Mutational review of a minibinder against a cytidyltransferase-like protein

The target was a cytidyltransferase-like domain-containing protein from Actinomycetota, possibly a single domain of it.

Target sequence: MEQRFSTGLIVGRFDPPHLGHSYMIEQAAQQVDQLVVYVNWSTQRDTIPGELRATWLTDLHPSVEIRAVAHQLGTDFDDDELWEKWMALFRAHWPLDDGPHAVFSSDSYVSGLAERFGAEAVAVDPERAAVPISATQIRDQPAEHLDKVAEPVRAWIESNWLL

Starting binder, 93 residues: GLDEIERQVERLEALAREFEAVLEEHGDDPDVVEESREEFLQMKHVVAVALLAAAARAGRMSAGDRARLEELEARDAAANRRHYRLYQGWLSR

The two are predicted to dock like this:
């Protein structure tokens, strides 16, 4: 562990949450006094309700502050006006008096998000070496990747997509 | 309570049937299909929140109410499977 920060933020869809996400959250939690995780969700694009995803993550990571962040925003990371809307949303949901001091992600956008917060950018396993899986792979072939999700997520996928 | 959840599940089931009809009648118009899908997903969120709240109270429910909750959970899952399969089939066209 190279640094310790007072507060940290992870932002993601977690659609669905998987063991790679849990690894990232655990690595980030070791580097902060308080970790906040935003579950970004939209009824327009997401097949798994955001509140359900947040409930799963809260159960799996009880020492971490999990917040479902509902939105109707696009995802064009080259659009500066869109980024300002995202930042306003993220700041409105931030539950602590100070921070975030660090932003953690396995994804390449962590530098841009951290800069906009005035926070340190911390890449966590960007090659996905510890748990080689993505949420896209699970959504595309859920039956093939049931071993990459925790039991409550697995049970939901079986009941809601496969049976 | 459970009566309201049942009305919401019934609406979700109806929206799954409506989505199937939209695919049959308007499946060549992605905007119409996606609008119908968005309506289903909005109701799916409402039902999911209601079921989560009910599950949190399940330890304080009668055996009859717990059985009814389990039935509503099964109906919700079935409606979600129906919609999921229809949409995945449409995407593969």
């Amino acid at each position: 562990m190279e640094q310790r920060f007072s507060t940290g933020l992870i932002v993601g869809r977690f659609d669905p949450p998987h063991l790679g996400h849990s690894y990232m959250i655990e690595q980030a939690a070791q580097q902060v006094d308080q970790l906040v995780v935003y579950v970004n969700w939209s009824t327009q694009r997401d097949t798994i309700p955001g509140e359900l995803r947040a409930t799963w993550l809260t159960d799996l990571h009880p020492s971490v502050e999990i917040r479902a962040v509902a939105h109707q925003l696009g995802t064009d990371f080259d659009d500066d006006e869109l980024w300002e809307k995202w930042m306003a949303l993220f700041r409105a949901h931030w539950p602590l008096d100070d921070g975030p001091h660090a932003v953690f992600s396995s994804d390449s956008y962590v530098s841009g998000l951290a800069e906009r917060f005035g926070a340190e950018a911390v890449a966590v396993d960007p090659e996905r070496a510890a748990v080689p899986i993505s949420a896209t792979q699970i959504r595309d072939q859920p039956a093939e990747h049931l071993d990459k999700v925790a039991e409550p997520v697995r049970a939901w996928i079986e009941s809601n997509w496969l049976l | 309570g459970l009566d309201e959840i049942e009305r919401q599940v019934e609406r979700l089931e109806a929206l799954a049937r409506e989505f199937e009809a939209v695919l049959e009648e308007h499946g060549d118009d992605p905007d119409v299909v996606e609008e119908s899908r968005e309506e289903f997903l909005q109701m799916k969120h409402v039902v999911a929140v209601a079921l989560l709240a009910a599950a949190a109270r399940a330890g304080r429910m009668s055996a009859g109410d717990r059985a009814r909750l389990e039935e509503l959970e099964a109906r919700d899952a079935a409606a979600n499977r129906r919609h999921y399969r229809l949409y995945q089939g449409w995407l593969s066209r």

Every structure and effect on binding described here was computed, and none was measured.

The first variant, L52Y, replaced a leucine in the binder's second helix that lay against the target's Glu51, Leu52 and Thr55. It ranked far lower than the starting design, which remained the incumbent. No reliable bound arrangement emerged, so one can only infer that this helical patch accommodates leucine better than a bulky aromatic ring.

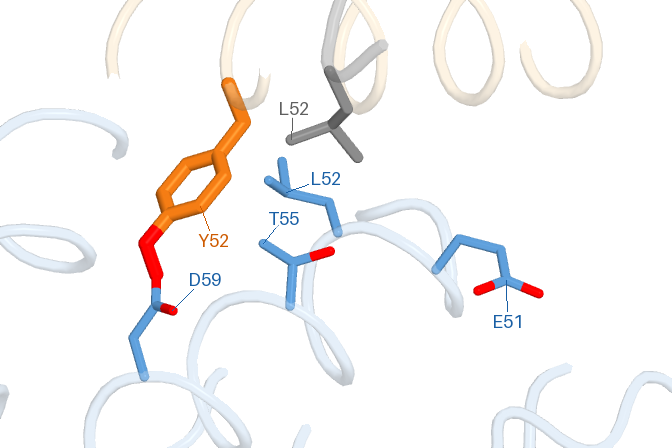
L52Y near target Glu51, Leu52, Thr55 and Asp59, with the old side chain gray, the new one orange and the target's residues blue. The close-ups each come from a single predicted structure, whose polar contacts are dashed; some don't hold up in repeat predictions, and the text doesn't count them.

In the third helix, R81F removed an arginine that touched the target from Ser159 to Trp161 and at Leu163. It also hydrogen-bonded to the Ser159 backbone and, through its own main chain, to that of Asn160. Predicted affinity was lower. The binder settled differently, with Phe81 touching only Trp161, suggesting that a ring could not reproduce arginine's reach and hydrogen bonding.

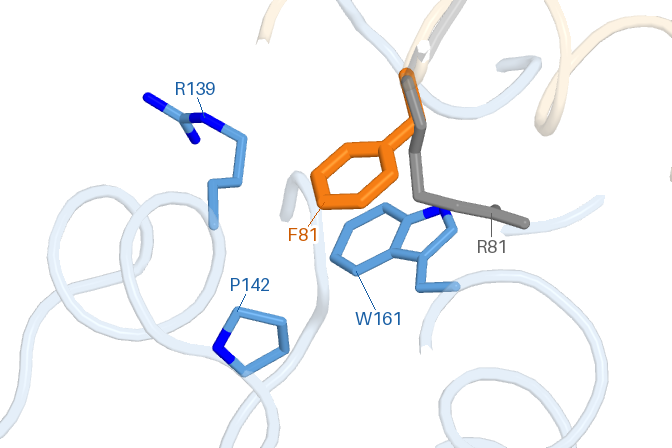
R81F with target Arg139, Pro142 and Trp161, the old binder superimposed on the new pose.

Q88R changed a third-helix glutamine that had no lasting contact with the target. The mutation was predicted to strengthen binding, and the variant became the incumbent. Arg88 rested against the target's Asp140 and hydrogen-bonded to the backbone of Arg139 and Asp140. Its longer, positively charged side chain probably reached an acidic loop that glutamine had missed.

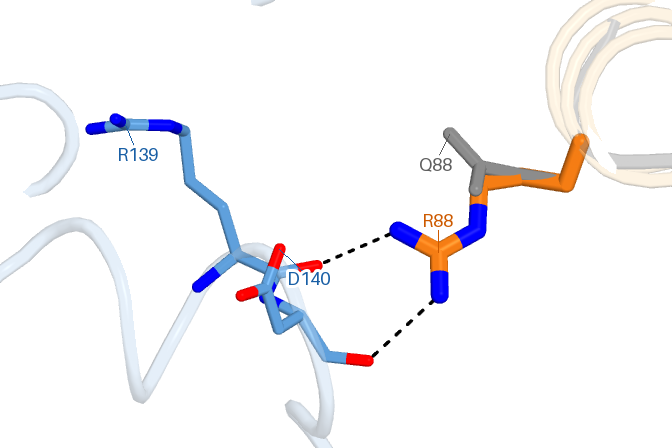
Q88R beside target Arg139 and Asp140.

The binder's Leu41, in the second helix, leaned on the target's Thr43 and was mutated in L41N. This variant ranked higher and was carried forward. Asn41 hydrogen-bonded to the Thr43 backbone, although Arg88 lost its bond to Arg139. A small polar group may suit this loop because it can pair with backbone atoms, which leucine's side chain cannot.

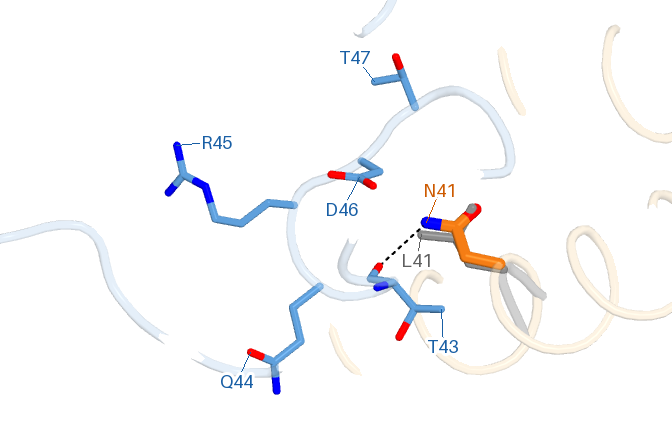
L41N alongside the target loop from Thr43 to Thr47.

Next door, Q42R replaced a glutamine that also touched the target's Thr43. The prediction was neutral, so Gln42 stayed. Arginine made the same contact and apparently found no partner for its charge.

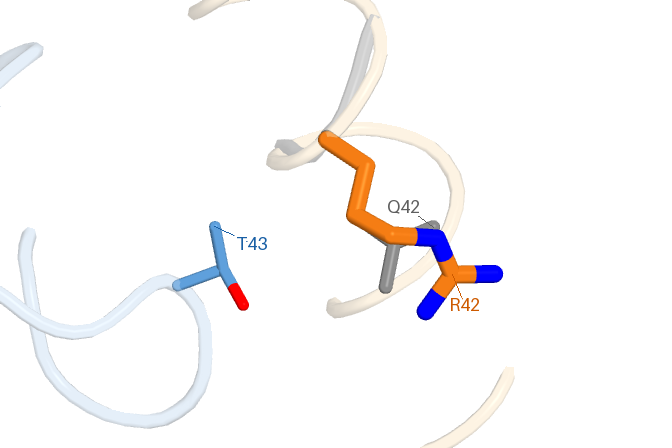
Q42R next to target Thr43.

R85E reversed the charge of a third-helix arginine that hydrogen-bonded to the backbone of the target's Leu162 and Leu163. The variant ranked lower than the incumbent. Glu85 made no persistent contact, plausibly because a carboxylate cannot donate hydrogen bonds to the carbonyl oxygens at this end of the target chain.

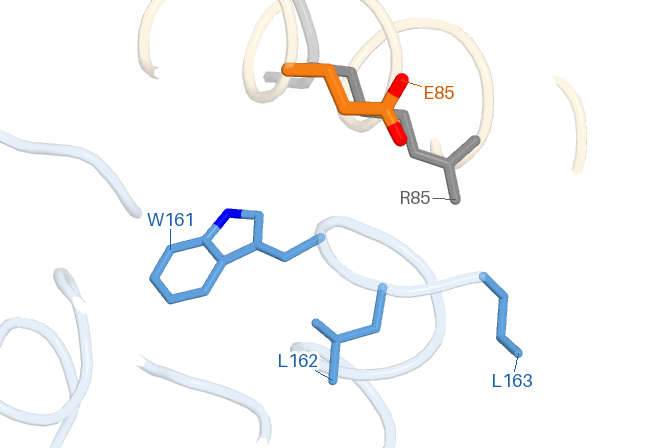
R85E near target Trp161, Leu162 and Leu163.

With N41S, the binder asparagine bonded to the target's Thr43 backbone became a serine. Predicted affinity was about the same, and Asn41 was retained. Serine kept the bond, supporting the idea that hydrogen bonding mattered more here than the exact side chain.

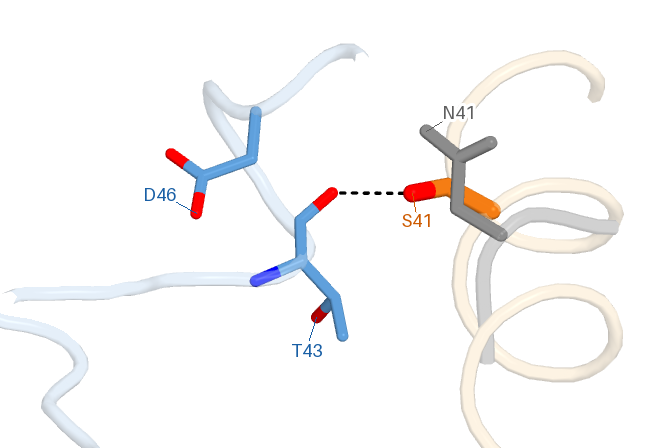
N41S with target Thr43 and Asp46.

R85F put an aromatic ring in place of the arginine that held the backbone of target Leu162 and Leu163. It was predicted to be deleterious. Phe85 lay against Trp161, but that packing apparently did not repay the lost hydrogen bonds. Like glutamate, phenylalanine had no side-chain donor to offer.

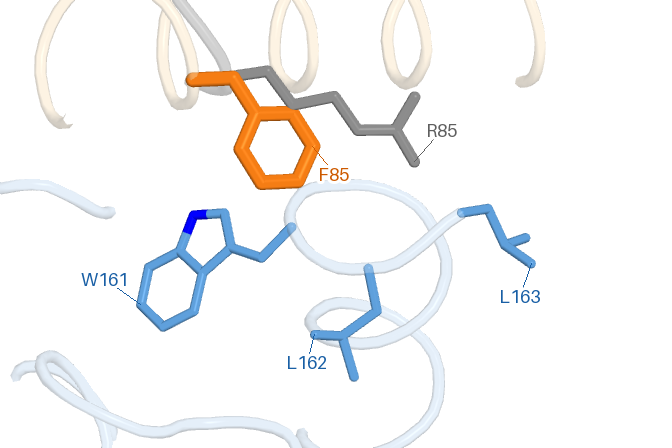
R85F beside target Trp161, Leu162 and Leu163.

A77Q enlarged a third-helix alanine that sat against the target's Ser159. The mutation was predicted to weaken binding. Gln77 still touched Ser159, while the binder's Leu52 lost contact with target Thr55. The added length may have nudged the binder out of its close fit.

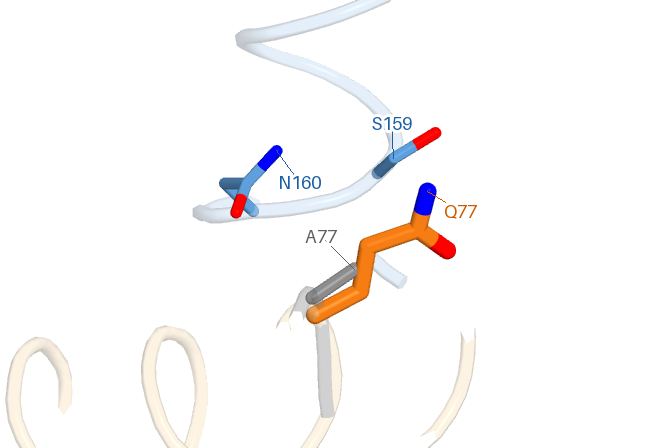
A77Q facing target Ser159 and Asn160.

In R81M, methionine replaced the arginine that lay along target Ser159, Asn160, Trp161 and Leu163. Predicted affinity was far lower, and the binder could not be placed with confidence. Methionine is long and flexible too, so arginine's charged, hydrogen-bonding tip was probably important.

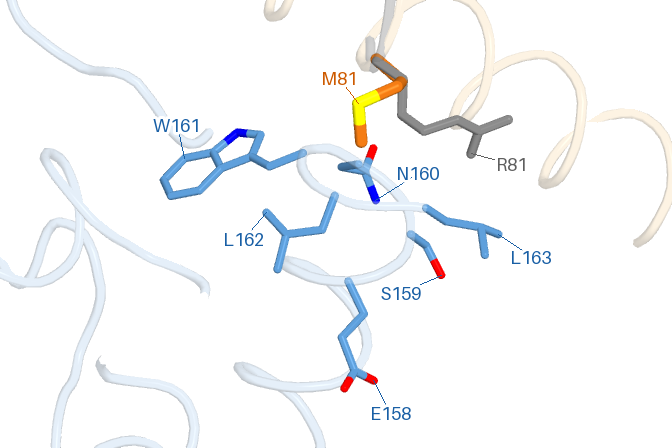
R81M superimposed on the earlier design's pose, with target residues Glu158 to Leu163.

K44Y altered a second-helix lysine that hydrogen-bonded to the target's Thr47 backbone and touched Pro49 and Trp156. The variant ranked far lower. Tyr44 kept the packing but bonded to Asn160 instead of Thr47, and Arg88 regained its bond to Arg139. Elsewhere on the binder's third helix, Ala77 lost its contact with Ser159, Asn80 its packing against Asn160, and Arg81 its main-chain bond to Asn160. The ring may have wedged that helix away from the target.

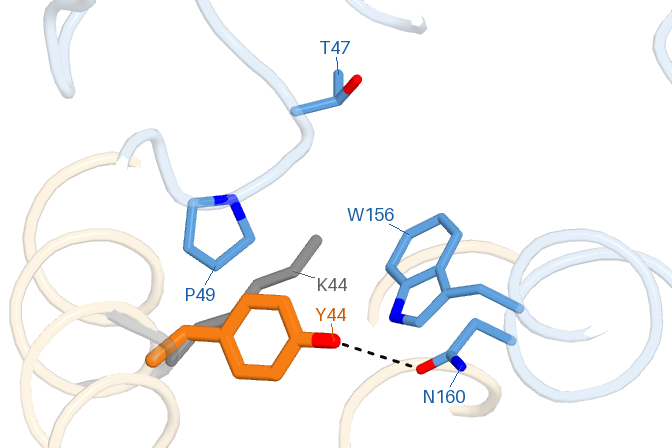
K44Y among target Thr47, Pro49, Trp156 and Asn160.

The same lysine, with its contacts to target Thr47, Pro49 and Trp156, became glutamine in K44Q. This was predicted to be beneficial and gave a new incumbent. The binder's Gln44 touched only Pro49, so the contacts did not explain the gain. A shorter, uncharged side chain may simply be easier to bury beside proline and tryptophan.

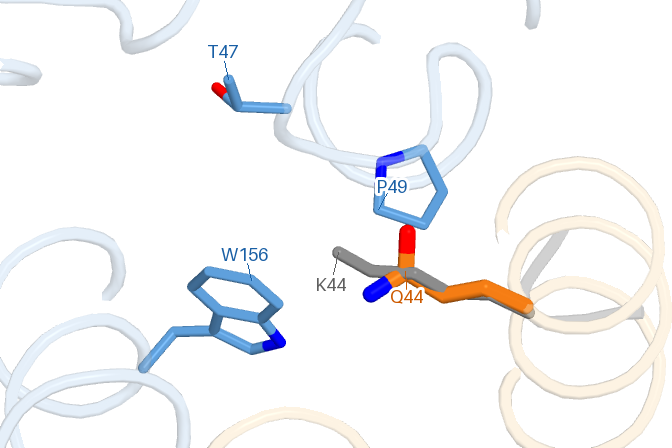
K44Q with target Thr47, Pro49 and Trp156.

R88Q restored the original glutamine in place of an arginine that now had a salt bridge, a backbone hydrogen bond and packing with the target's Asp140. The variant ranked about level with the incumbent, which kept Arg88. Gln88 again had no lasting contact. The earlier benefit of arginine was therefore uncertain, or depended on the rest of the interface, which had since changed.

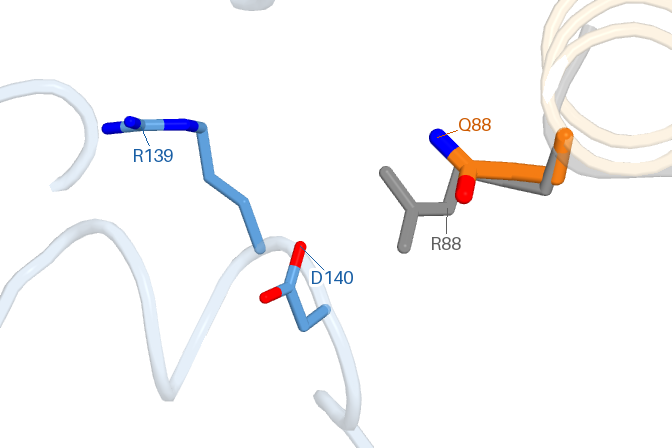
R88Q near target Arg139 and Asp140.

R81I substituted a branched hydrophobic residue for the arginine bonded to target Ser159 and Asn160 and resting on Trp161 and Leu163. It was predicted to weaken binding greatly. As with methionine, no dependable pose was found, again suggesting that hydrophobic bulk could not stand in for arginine.

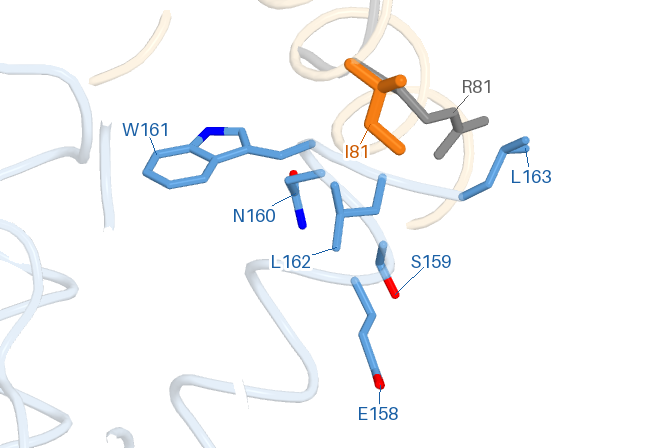
R81I overlaid on the earlier design's pose, with target residues Glu158 to Leu163.

R81N placed a short polar side chain at that position, where arginine spanned target Ser159 to Leu163. The variant ranked lower. Asn81 preserved the main-chain bond to Asn160 and touched Asn160 and Leu163, but lost the Ser159 bond and the Trp161 contact. Polarity without arginine's length and charge seemed insufficient.

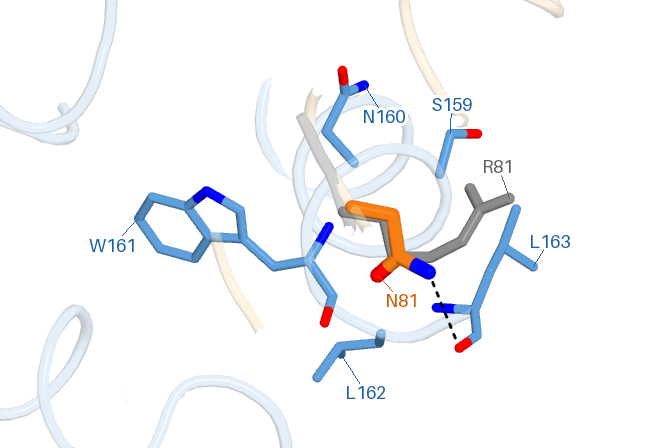
R81N along target residues Ser159 to Leu163.

E34D shortened a second-helix glutamate that only grazed the target's Gln44. Predicted affinity was essentially unchanged, and Glu34 stayed. Asp34 made no regular contact, as might be expected at the fringe of the interface.

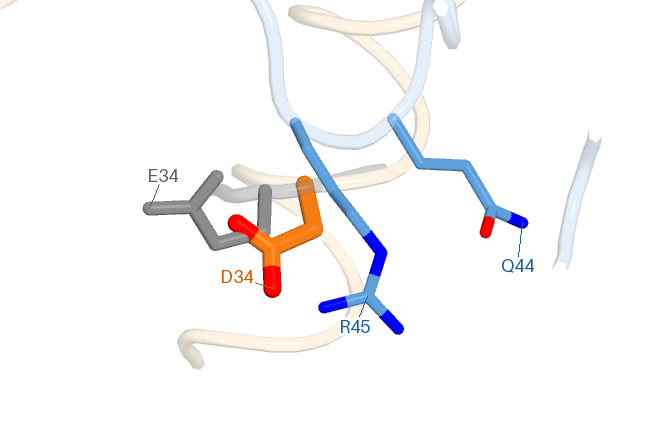
E34D near target Gln44 and Arg45.

A77I exchanged the alanine against target Ser159 for isoleucine. The mutation was predicted to be deleterious. Ile77 kept that contact, and the binder's Arg81 and Arg88 gained backbone bonds to Leu163 and Arg139, respectively. However, Arg81 left Trp161 and Arg88 lost its salt bridge to Asp140. As with glutamine, extra bulk probably shifted the fit.

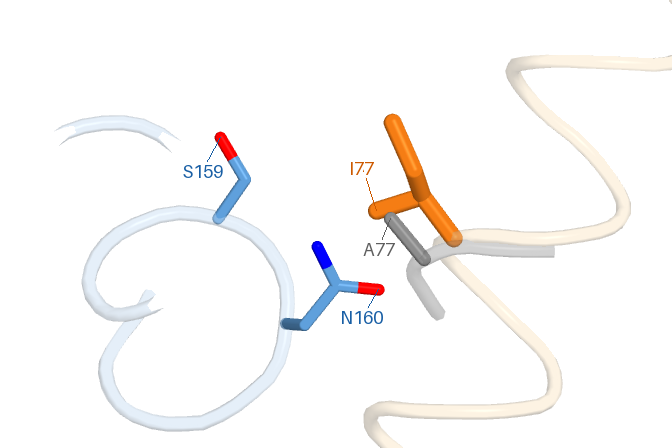
A77I beside target Ser159 and Asn160.

H45W enlarged a second-helix histidine that lay against the target's Trp41 and Glu51. The variant ranked lower than the incumbent. The binder's Trp45 touched Trp41 and Thr43 but not Glu51, while Arg81 gained a bond to the Leu163 backbone. The smaller, more polar histidine may fit better between an aromatic and an acidic neighbor.

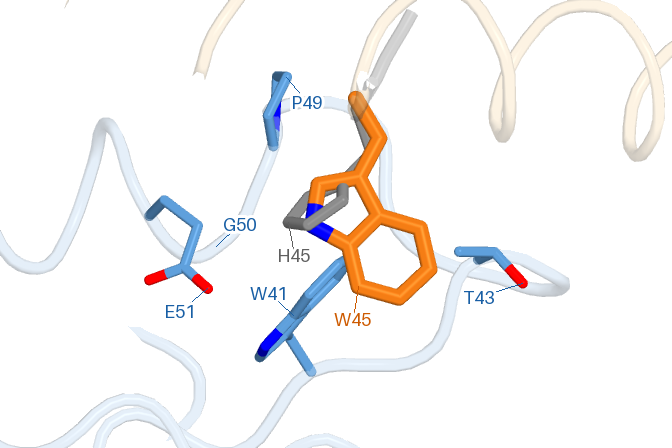
H45W with target Trp41, Thr43, Pro49, Gly50 and Glu51.

The best design carried Q88R, L41N and K44Q. It ranked far higher than the starting binder, and its interface was modelled with confidence.

Final sequence: GLDEIERQVERLEALAREFEAVLEEHGDDPDVVEESREEFNQMQHVVAVALLAAAARAGRMSAGDRARLEELEARDAAANRRHYRLYRGWLSR

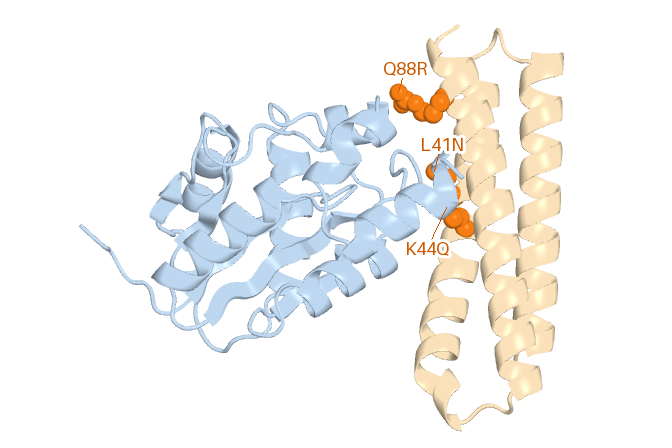
The final complex, with the target pale blue, the binder pale orange and the side chains that differ from the start as orange spheres.

For the binder's third helix, the predictions favor arginines that hydrogen-bond to the backbone of the target's C-terminal stretch, Ser159 to Leu163. Arg81 outranked every replacement tried, especially methionine and isoleucine, and Arg85 outranked both an acidic and an aromatic residue. Position 77, against Ser159, appears to need a small side chain. Arg88 can pair with target Asp140, but its benefit is doubtful. Binder Asn80 and Tyr84 also contacted the target, including Asn160 and Trp161 respectively, though neither was varied.

On the binder's second helix, the predictions favor a small hydrogen-bonding residue, asparagine or serine, at position 41 for the target's Thr43 loop, and glutamine at 44 against Pro49. They also favor keeping histidine at 45 and leucine at 52, both beside target Glu51. Positions 34 and 42 tolerated the changes tried. The main things to avoid are large aromatic rings at binder positions 44, 45 and 52, extra bulk at 77, and the loss of arginine at 81 or 85.